Target, NADH:ubiquinone oxidoreductase from Bacillales: MYHNPYGYPTYMHHHQYVDHSYNRAPQFENKIGQYYILPKSVQLPTGYTIPANTRVFIHNVTLTTTGEELVTLVAPVLKGGNWVSETIKDIPASQL

Starting nanobody, numbered sequentially along the chain: EVQLVESGGGLVQAGGSLRLSCVASGIIIENYLLAWYRQPPGNERDWVATILGDETYYADSVKGRFTVSRDNAKNTLYLQMNSLEPEDTATYYCWDMFDNIWGQGTLVTVSS

This is the structural model for those sequences.
């Protein structure tokens, strides 16, 4: 029992440079390093859907040039009959 | 501390039914990935069924015969096993993926 399937980041450093632009009020940047309960399902480009009410980990957030947050999650995924944790990059915050 | 305790195993004839329970403590199971695995005698531990969020998932060998469910008020995971076959004989384990915690197991023996 050594493996944490969700992978725990080694840093607890909160990112200090929050952009207070008025069109970025819903902020996933403040959730980096936290677990988050999905209020709705998230369909991945691979065709797998992460169900609503799934506990995921907010690994990172980046901003596009238009100010959209792109969220990197660690989430459980069923692959070939096995449950694995996957890092899933660039999920638009509007889907979360 | 997280603990998972399985119960409900026993001896049952082929074609019969059995319901297993897994009582959790130290977590609130509602948004956890919880799974049933089984280990046949002398064999590896095989995945059986999973509940995650609002969805359930089943190994092909049990699909249509087994149903996983949870009771959030009792913090308990269930496995309803119907149309049991001798090949279902195994020790059944409850698994919490987030904490990587296993229960102690409950033995199911299906006689022909």
């Amino acid at each position: 029992m050594y493996h944490n399937p969700y992978g725990y980041p080694t840093y607890m450093h909160h990112h200090q440079y929050v952009d207070h632009s008025y069109n970025r009020a819903p902020q996933f940047e403040n959730k980096i390093g936290q677990y988050y309960i999905l209020p709705k399902s998230v369909q991945l480009p691979t065709g797998y859907t992460i169900p609503a009410n799934t506990r995921v980990f907010i690994h990172n957030v980046t901003l596009t040039t238009t100010g959209e947050e792109l969220v990197t999650l660690v989430a459980p995924v069923l692959k070939g009959g096995n449950w694995v944790s996957e890092t899933i990059k660039d999920i638009p915050a509007s889907q979360l | 501390e997280v603990q998972l305790v399985e119960s409900g195993g026993g001896l049952v004839q082929a074609g019969g039914s059995l319901r297993l329970s897994c009582v959790a403590s130290g977590i609130i199971i509602e948004n956890y990935l919880l799974a049933w695995y089984r280990q046949p005698p002398g064999n590896e531990r095989d995945w059986v069924a999973t509940i995650l969020g609002d969805e359930t998932y089943y190994a092909d060998s049990v699909k249509g015969r087994f149903t996983v469910s949870r009771d959030n008020a009792k913090n308990t995971l269930y496995l309803q096993m119907n149309s049991l076959e001798p090949e279902d004989t195994a020790t059944y384990y409850c698994w919490d993926m987030f904490d990587n915690i296993w229960g102690q197991g409950t033995l199911v023996t299906v006689s022909s």

All structures and changes in binding described here are computed predictions, not measurements.

## Mutant 1

The first mutant carried L33→Q/Y57→K. The binder's L33, in CDR1, lay against target P76 and W83, and its Y57, in CDR2, also rested on W83. Predicted affinity decreased sharply, and the starting design remained the running best. The mutant could not be placed reliably on the target. Both replacements brought polar groups to a tryptophan's ring, probably a poor trade for hydrophobic contact.

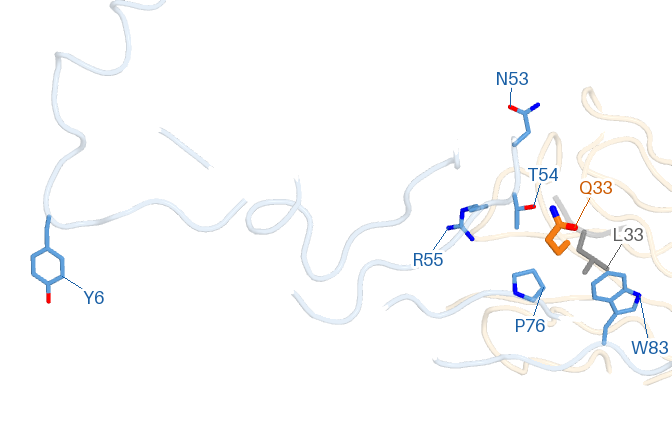
L33→Q near target R55, P76 and W83, with the old side chain in gray, the new one in orange and target residues in blue. Only one of the repeated predictions is pictured each time, with dashes for its possible hydrogen bonds; only those that persist from model to model count as bonds in the text.

## Mutant 2

Y32→H/L33→I altered neighbors in CDR1, where Y32 leaned on target R55 and L33 on P76 and W83. The modelled interface deteriorated greatly, and the pair was dropped. With no dependable pose to inspect, one can only suspect that the smaller ring or the earlier branching of isoleucine spoiled the fit.

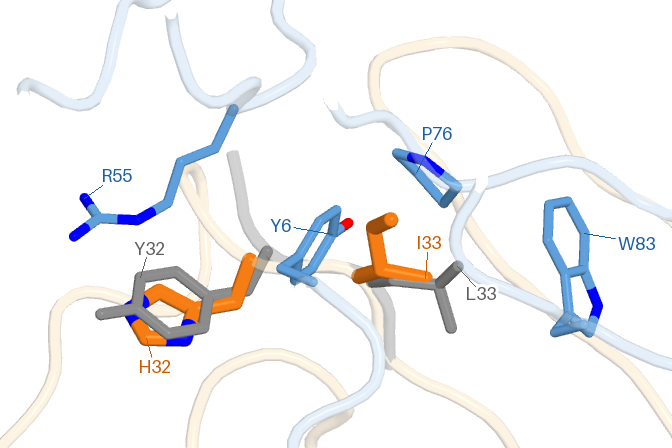
Y32→H/L33→I overlaid on the earlier design's pose, near target R55, P76 and W83.

## Mutant 3

In E55→T/M97→F, the original CDR2 glutamate touched target P51, and the CDR3 methionine met target P76, W83 and V84. This mutant came out ahead in the prediction and became the running best. Binder T55 still touched P51, while F97 kept methionine's partners and reached target S85. Framework residue Y37 also gained a hydrogen bond to target N82. A broad, rigid ring plausibly suited this largely nonpolar patch, although the replacements were not tested separately.

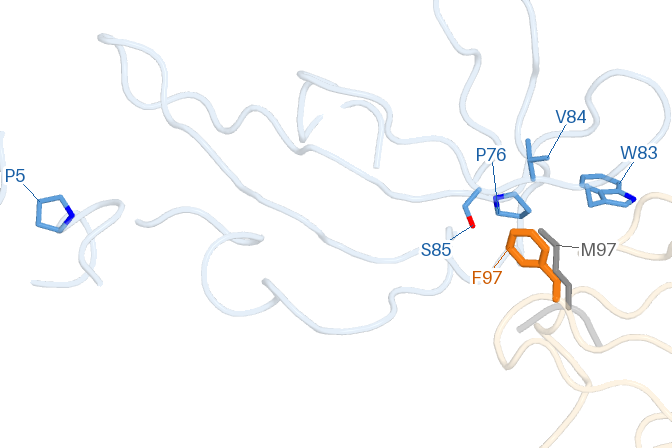
M97→F beside target P76, W83, V84 and S85.

## Mutant 4

L34→M/F97→L changed a CDR1 residue with no lasting target contact, along with the phenylalanine spanning target P76, W83, V84 and S85. The pair was predicted to be very harmful and was discarded. No trustworthy pose emerged. Leucine may have covered too little of the patch, or methionine may have disturbed the support beneath CDR1.

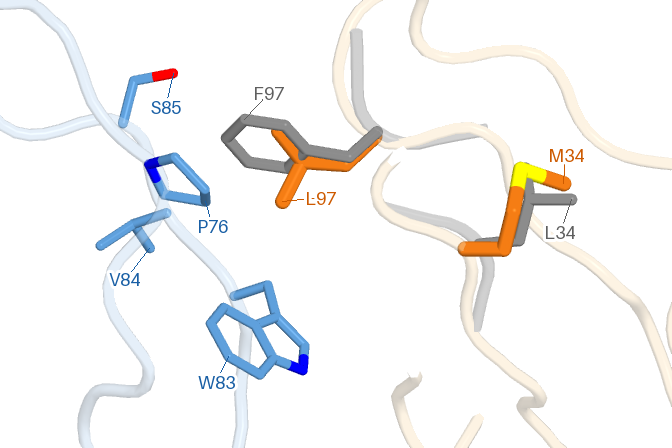
L34→M/F97→L overlaid on the earlier design's pose, near target P76, W83, V84 and S85.

## Mutant 5

Y32→D/F98→L replaced two aromatic residues that touched target R55, with F98 of CDR3 also contacting target Y35. Predicted affinity fell steeply, leaving the running best unchanged. The binder's placement became uncertain. Aspartate can pair with arginine, but that charge may not have made up for losing rings that can lie against its flat guanidinium group.

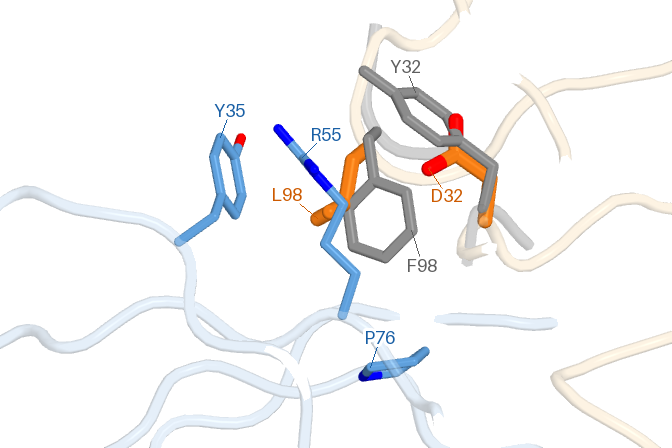
Y32→D/F98→L overlaid on the earlier design's pose, near target Y35, R55 and P76.

## Mutant 6

Next came T55→L/F98→L, at the threonine beside target P51 and the phenylalanine against target Y35 and R55. The mutant finished far behind in the prediction and was set aside. It too lacked a reliable pose. Sharing F98→L with mutant 5 cast suspicion on the loss of that ring, though each mutant had a second change.

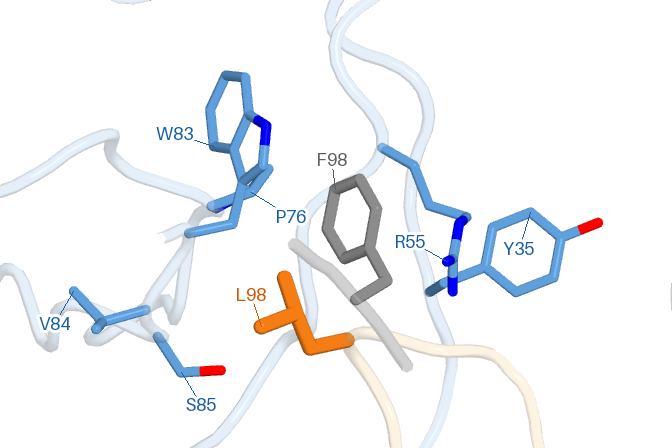
F98→L with target Y35, R55, P76 and W83.

## Mutant 7

N31→H/D54→G involved both CDR1 and CDR2. Binder N31 touched target I37 and hydrogen-bonded to the side chain and backbone of N53, while its own backbone bonded to that of target R55. Binder D54 only grazed target A52 and N53.

The modelled interface improved, making this the running best. H31 kept the bonds to the target's backbone and lay against I37 and N53, while G54 merely brushed A52. Glycine may have eased the CDR2 turn or removed an unhelpful charge, but the contacts gave no clear explanation.

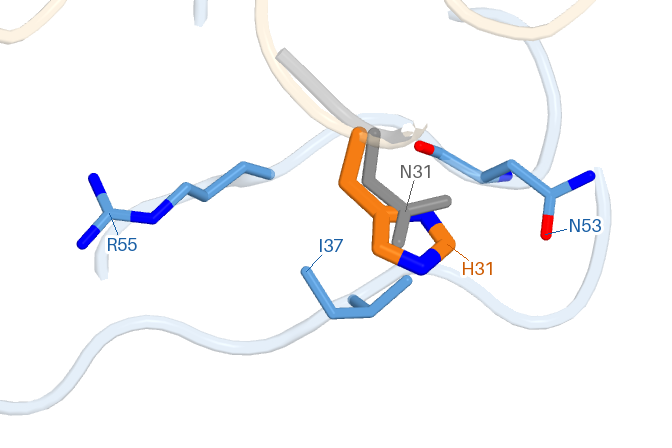
N31→H near target I37, N53 and R55, with the old binder overlaid on the new pose.

## Mutant 8

L52→I/Y57→L modified CDR2, where L52 nestled among target P51, T54, P76 and W83, and Y57 rested on W83. Predicted affinity decreased, so neither replacement was kept. Both new residues touched the same partners as before. The contacts therefore did not explain the decline, which may have reflected a poorer match in shape.

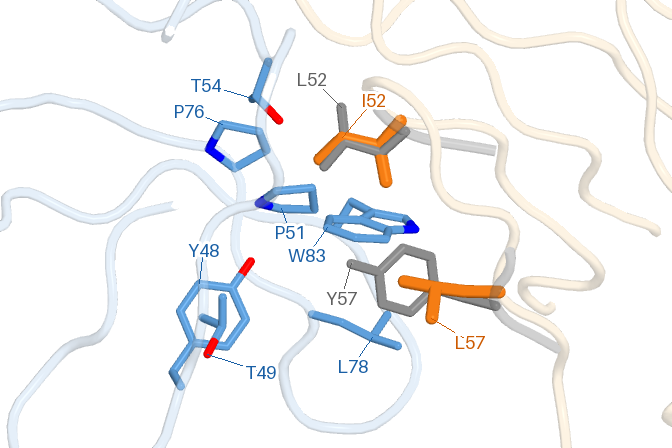
L52→I/Y57→L among target P51, T54, P76, L78 and W83.

## Mutant 9

H31→N/T55→E restored two starting residues. H31 had contacted target I37 and N53 and bonded to the backbones of N53 and R55, while T55 had touched target P51. The reversal was predicted to be harmless, with no real gain either, and the running best stayed.

N31 retained I37 and the backbone bond to R55 but lost N53, and E55 still touched P51. Unless the two effects cancelled, this suggests that the earlier gains owed more to M97→F and D54→G.

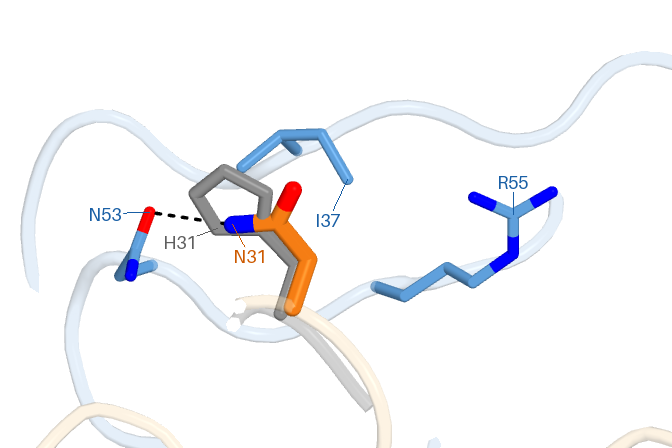
H31→N beside target I37, N53 and R55.

## Mutant 10

I28→N/L34→I changed two CDR1 residues, neither in regular contact with the target. Predicted affinity increased, and both replacements entered the running best. The new residues also stayed off the target. Elsewhere, binder Y57 gained contact with target L78, while binder L52 lost P76 and W95 drew back from W83. An indirect effect on loop shape is plausible, but these shifts did not establish a cause.

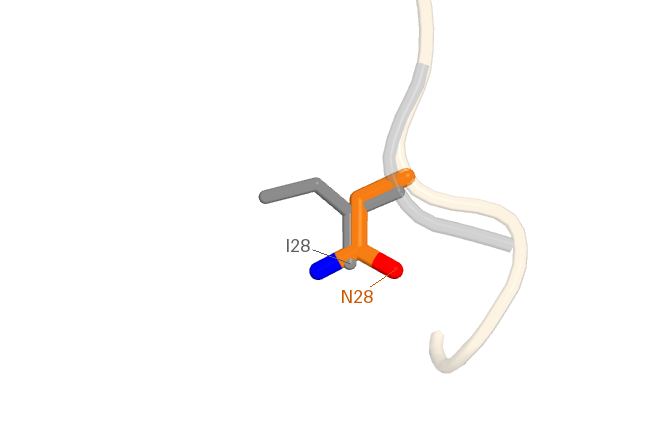
I28→N, with no target residue close enough to be drawn.

## Mutant 11

H31→Y/G53→T replaced the histidine that touched target I37 and N53 and bonded to the target's backbone, plus a CDR2 glycine that skimmed the target from P51 to T54. The modelled interface deteriorated badly, and the mutant was dropped.

Y31 still touched I37 and N53 but lost the backbone bonds, including the one to target R55. Binder T53 bonded to the backbone of target A52 and met N53 and T54. Binder Y32 gained a hydrogen bond to R55, while binder T55 left P51. The added bulk may have displaced the loops, costing more than the new bonds repaid.

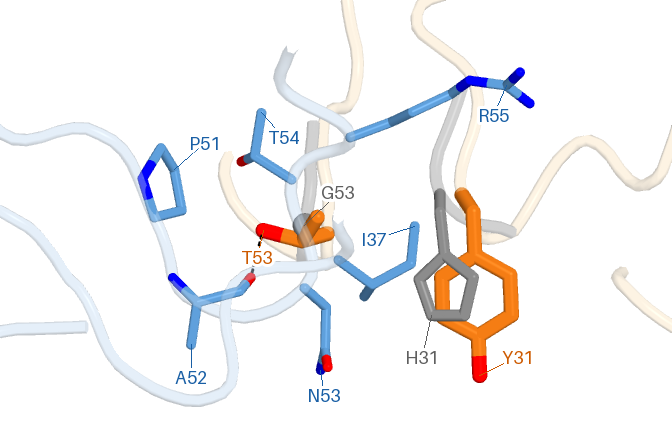
H31→Y/G53→T near target I37, A52, N53, T54 and R55.

## Mutant 12

Y57→P/F98→S exchanged the tyrosine on target L78 and W83 and the phenylalanine now lying on target R55 and P76. The prediction put this mutant far behind, and it was not kept.

P57 touched only W83, which binder W95 also regained. S98 hydrogen-bonded to R55 but lost P76, and binder H31 lost its hold on target N53 and the R55 backbone. A small polar group was apparently no substitute for the ring, although proline could also have distorted the strand after the CDR2 turn.

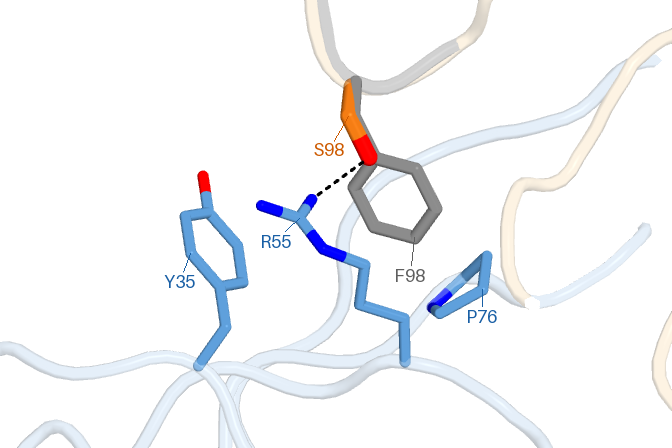
F98→S beside target Y35, R55 and P76.

## Mutant 13

Y32→D/L33→V acted on the tyrosine against target R55 and the leucine against target P76 and W83. The combination was predicted to be harmful, and the running best stood. D32 formed a salt bridge with R55, V33 kept leucine's partners, and binder W95 regained W83. An exposed salt bridge often yields little because both charges must shed water, and the shorter valine may have filled its space less well.

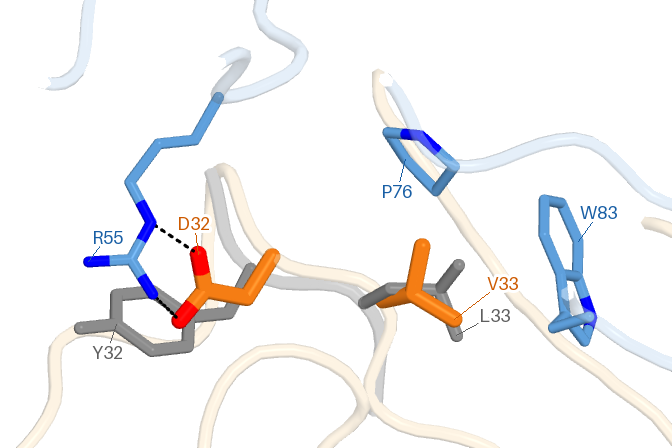
Y32→D/L33→V near target R55, P76 and W83.

## Mutant 14

Y57→V/F97→L put aliphatic residues in place of the tyrosine on target L78 and W83 and the phenylalanine on target P76, W83, V84 and S85. Predicted affinity declined, and both replacements were discarded.

V57 lost L78, and L97 lost W83 and S85. In return, binder Y32 hydrogen-bonded to target R55, binder Y37 bonded to the W83 backbone, and binder L52 regained P76. These gains seemingly could not offset the reduced coverage around W83.

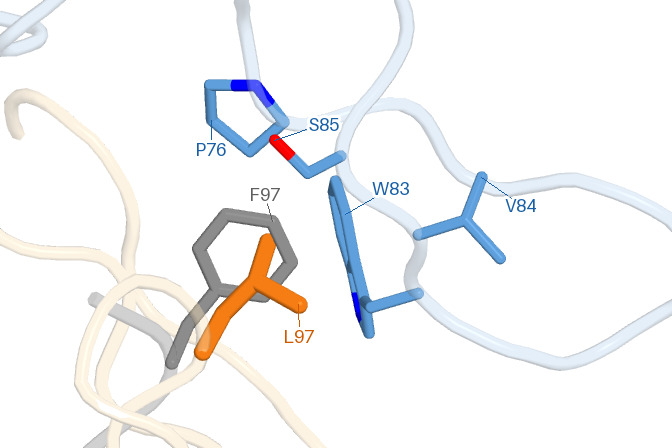
F97→L beside target P76, W83, V84 and S85.

## Mutant 15

Y32→H/L33→I, the pair from mutant 2, was applied to the current running best, where Y32 still met target R55 and L33 met P76 and W83. Once again the modelled interface deteriorated severely, and the pair was dropped.

H32 hardly reached R55, and I33 lost W83. Neighboring H31 also lost target N53 and its backbone bond to R55. This suggests that positions 32 and 33 help seat the adjoining CDR1 backbone as well as making their own contacts.

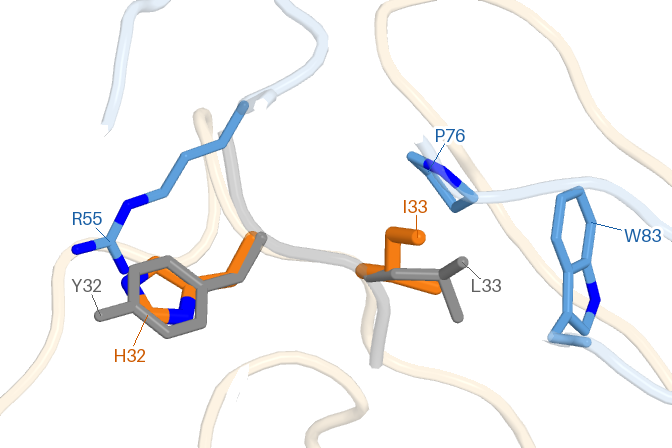
Y32→H/L33→I alongside target R55, P76 and W83.

## Mutant 16

L33→W/L52→T enlarged the leucine touching target P76 and W83 and shrank the one touching target P51, T54 and W83. The mutant came out behind in the prediction and was set aside.

W33 kept leucine's partners, spread to P51 and T54, and hydrogen-bonded to the backbone of target R55, while T52 retained only T54. Binder W47, Y57 and F98 lost target G81, L78 and R55, respectively. The tryptophan appeared to take over part of L52's role, but perhaps pushed other residues out of place.

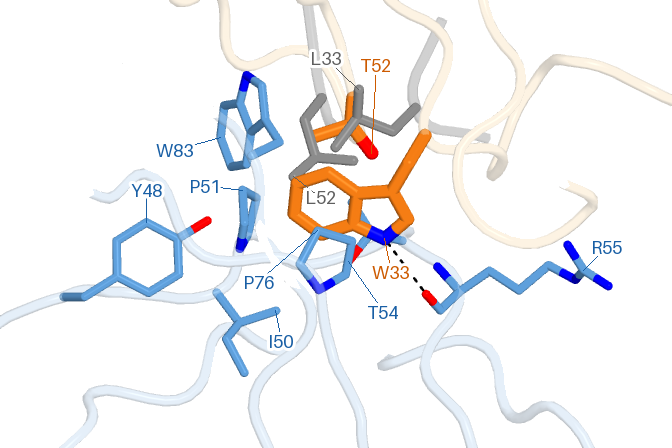
L33→W/L52→T among target P51, T54, R55, P76 and W83.

## Mutant 17

Y32→F/L33→A removed the hydroxyl from the ring on target R55 and trimmed the leucine on target P76 and W83. Predicted affinity decreased, so the running best was retained.

F32 still lay on R55, but A33 reached only P76. Although binder L52 regained P76, H31 lost target N53 and W47 lost target G81. Since the ring's contact survived, a gap left by alanine beside W83 was the likelier cause.

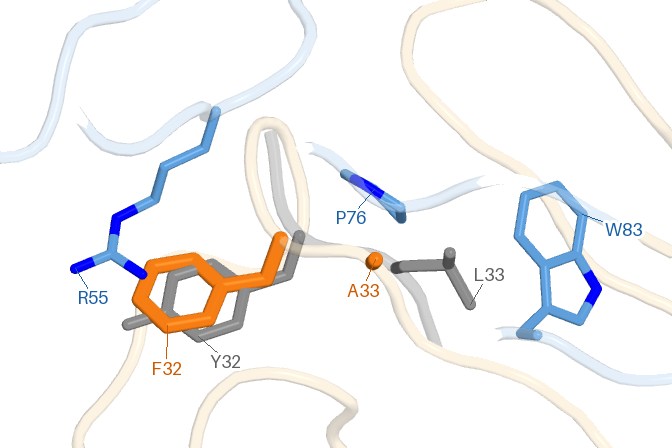
Y32→F/L33→A near target R55, P76 and W83.

## Mutant 18

Y57→W/W95→K replaced the tyrosine on target L78 and W83 and a CDR3 tryptophan that only brushed W83. The change was predicted to be strongly harmful and was not carried forward.

W57 kept tyrosine's partners and added target P51, whereas K95 made no consistent contact. Binder W47 lost target G81, L52 lost W83, and T55 lost P51. The larger ring may have crowded CDR2, or W95 may have been supporting the binding surface despite its faint contact.

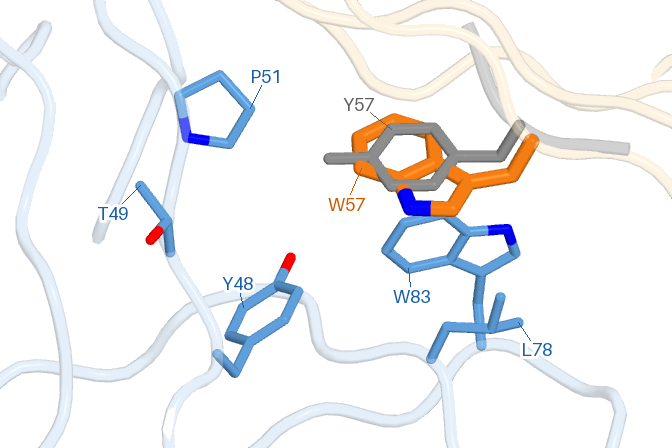
Y57→W among target Y48, P51, L78 and W83.

## What the predictions favor

The best design overall was mutant 10, which carried I28→N/N31→H/L34→I/D54→G/E55→T/M97→F. It came out far ahead of the starting nanobody in the prediction, with a confidently modelled interface.

Final sequence: EVQLVESGGGLVQAGGSLRLSCVASGINIEHYLIAWYRQPPGNERDWVATILGGTTYYADSVKGRFTVSRDNAKNTLYLQMNSLEPEDTATYYCWDFFDNIWGQGTLVTVSS

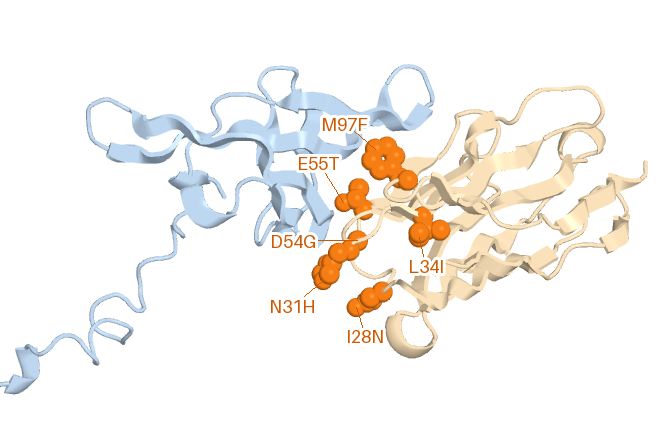
The final complex, with the target in pale blue, the binder in pale orange and side chains that differ from the start as orange spheres.

The predictions favor a close-fitting hydrophobic surround for target W83 and nearby P76 and L78. On the binder, this means leucines at 33 and 52, tryptophan at 47, tyrosine at 57 and phenylalanine at 97, which also reaches target V84 and S85. Binder T50 and Y37 add hydrogen bonds to target W83 and N82.

At target R55, they favor aromatic rings at binder positions 32 and 98, together with a backbone hydrogen bond from position 31, where histidine or asparagine appears acceptable. Position 55 seems to tolerate threonine or glutamate beside target P51. Glycines at 53 and 54, N28, I34 and W95 are worth keeping despite making little direct contact.

The changes to avoid are resizing or rebranching L33, trading interface rings for smaller or polar groups, and adding bulk at 31, 53 or 57. Because replacements came in pairs, these individual preferences remain inferences. Across the mutants, a new hydrogen bond or salt bridge was not enough to raise predicted affinity when the fit around target W83 and R55 was disturbed.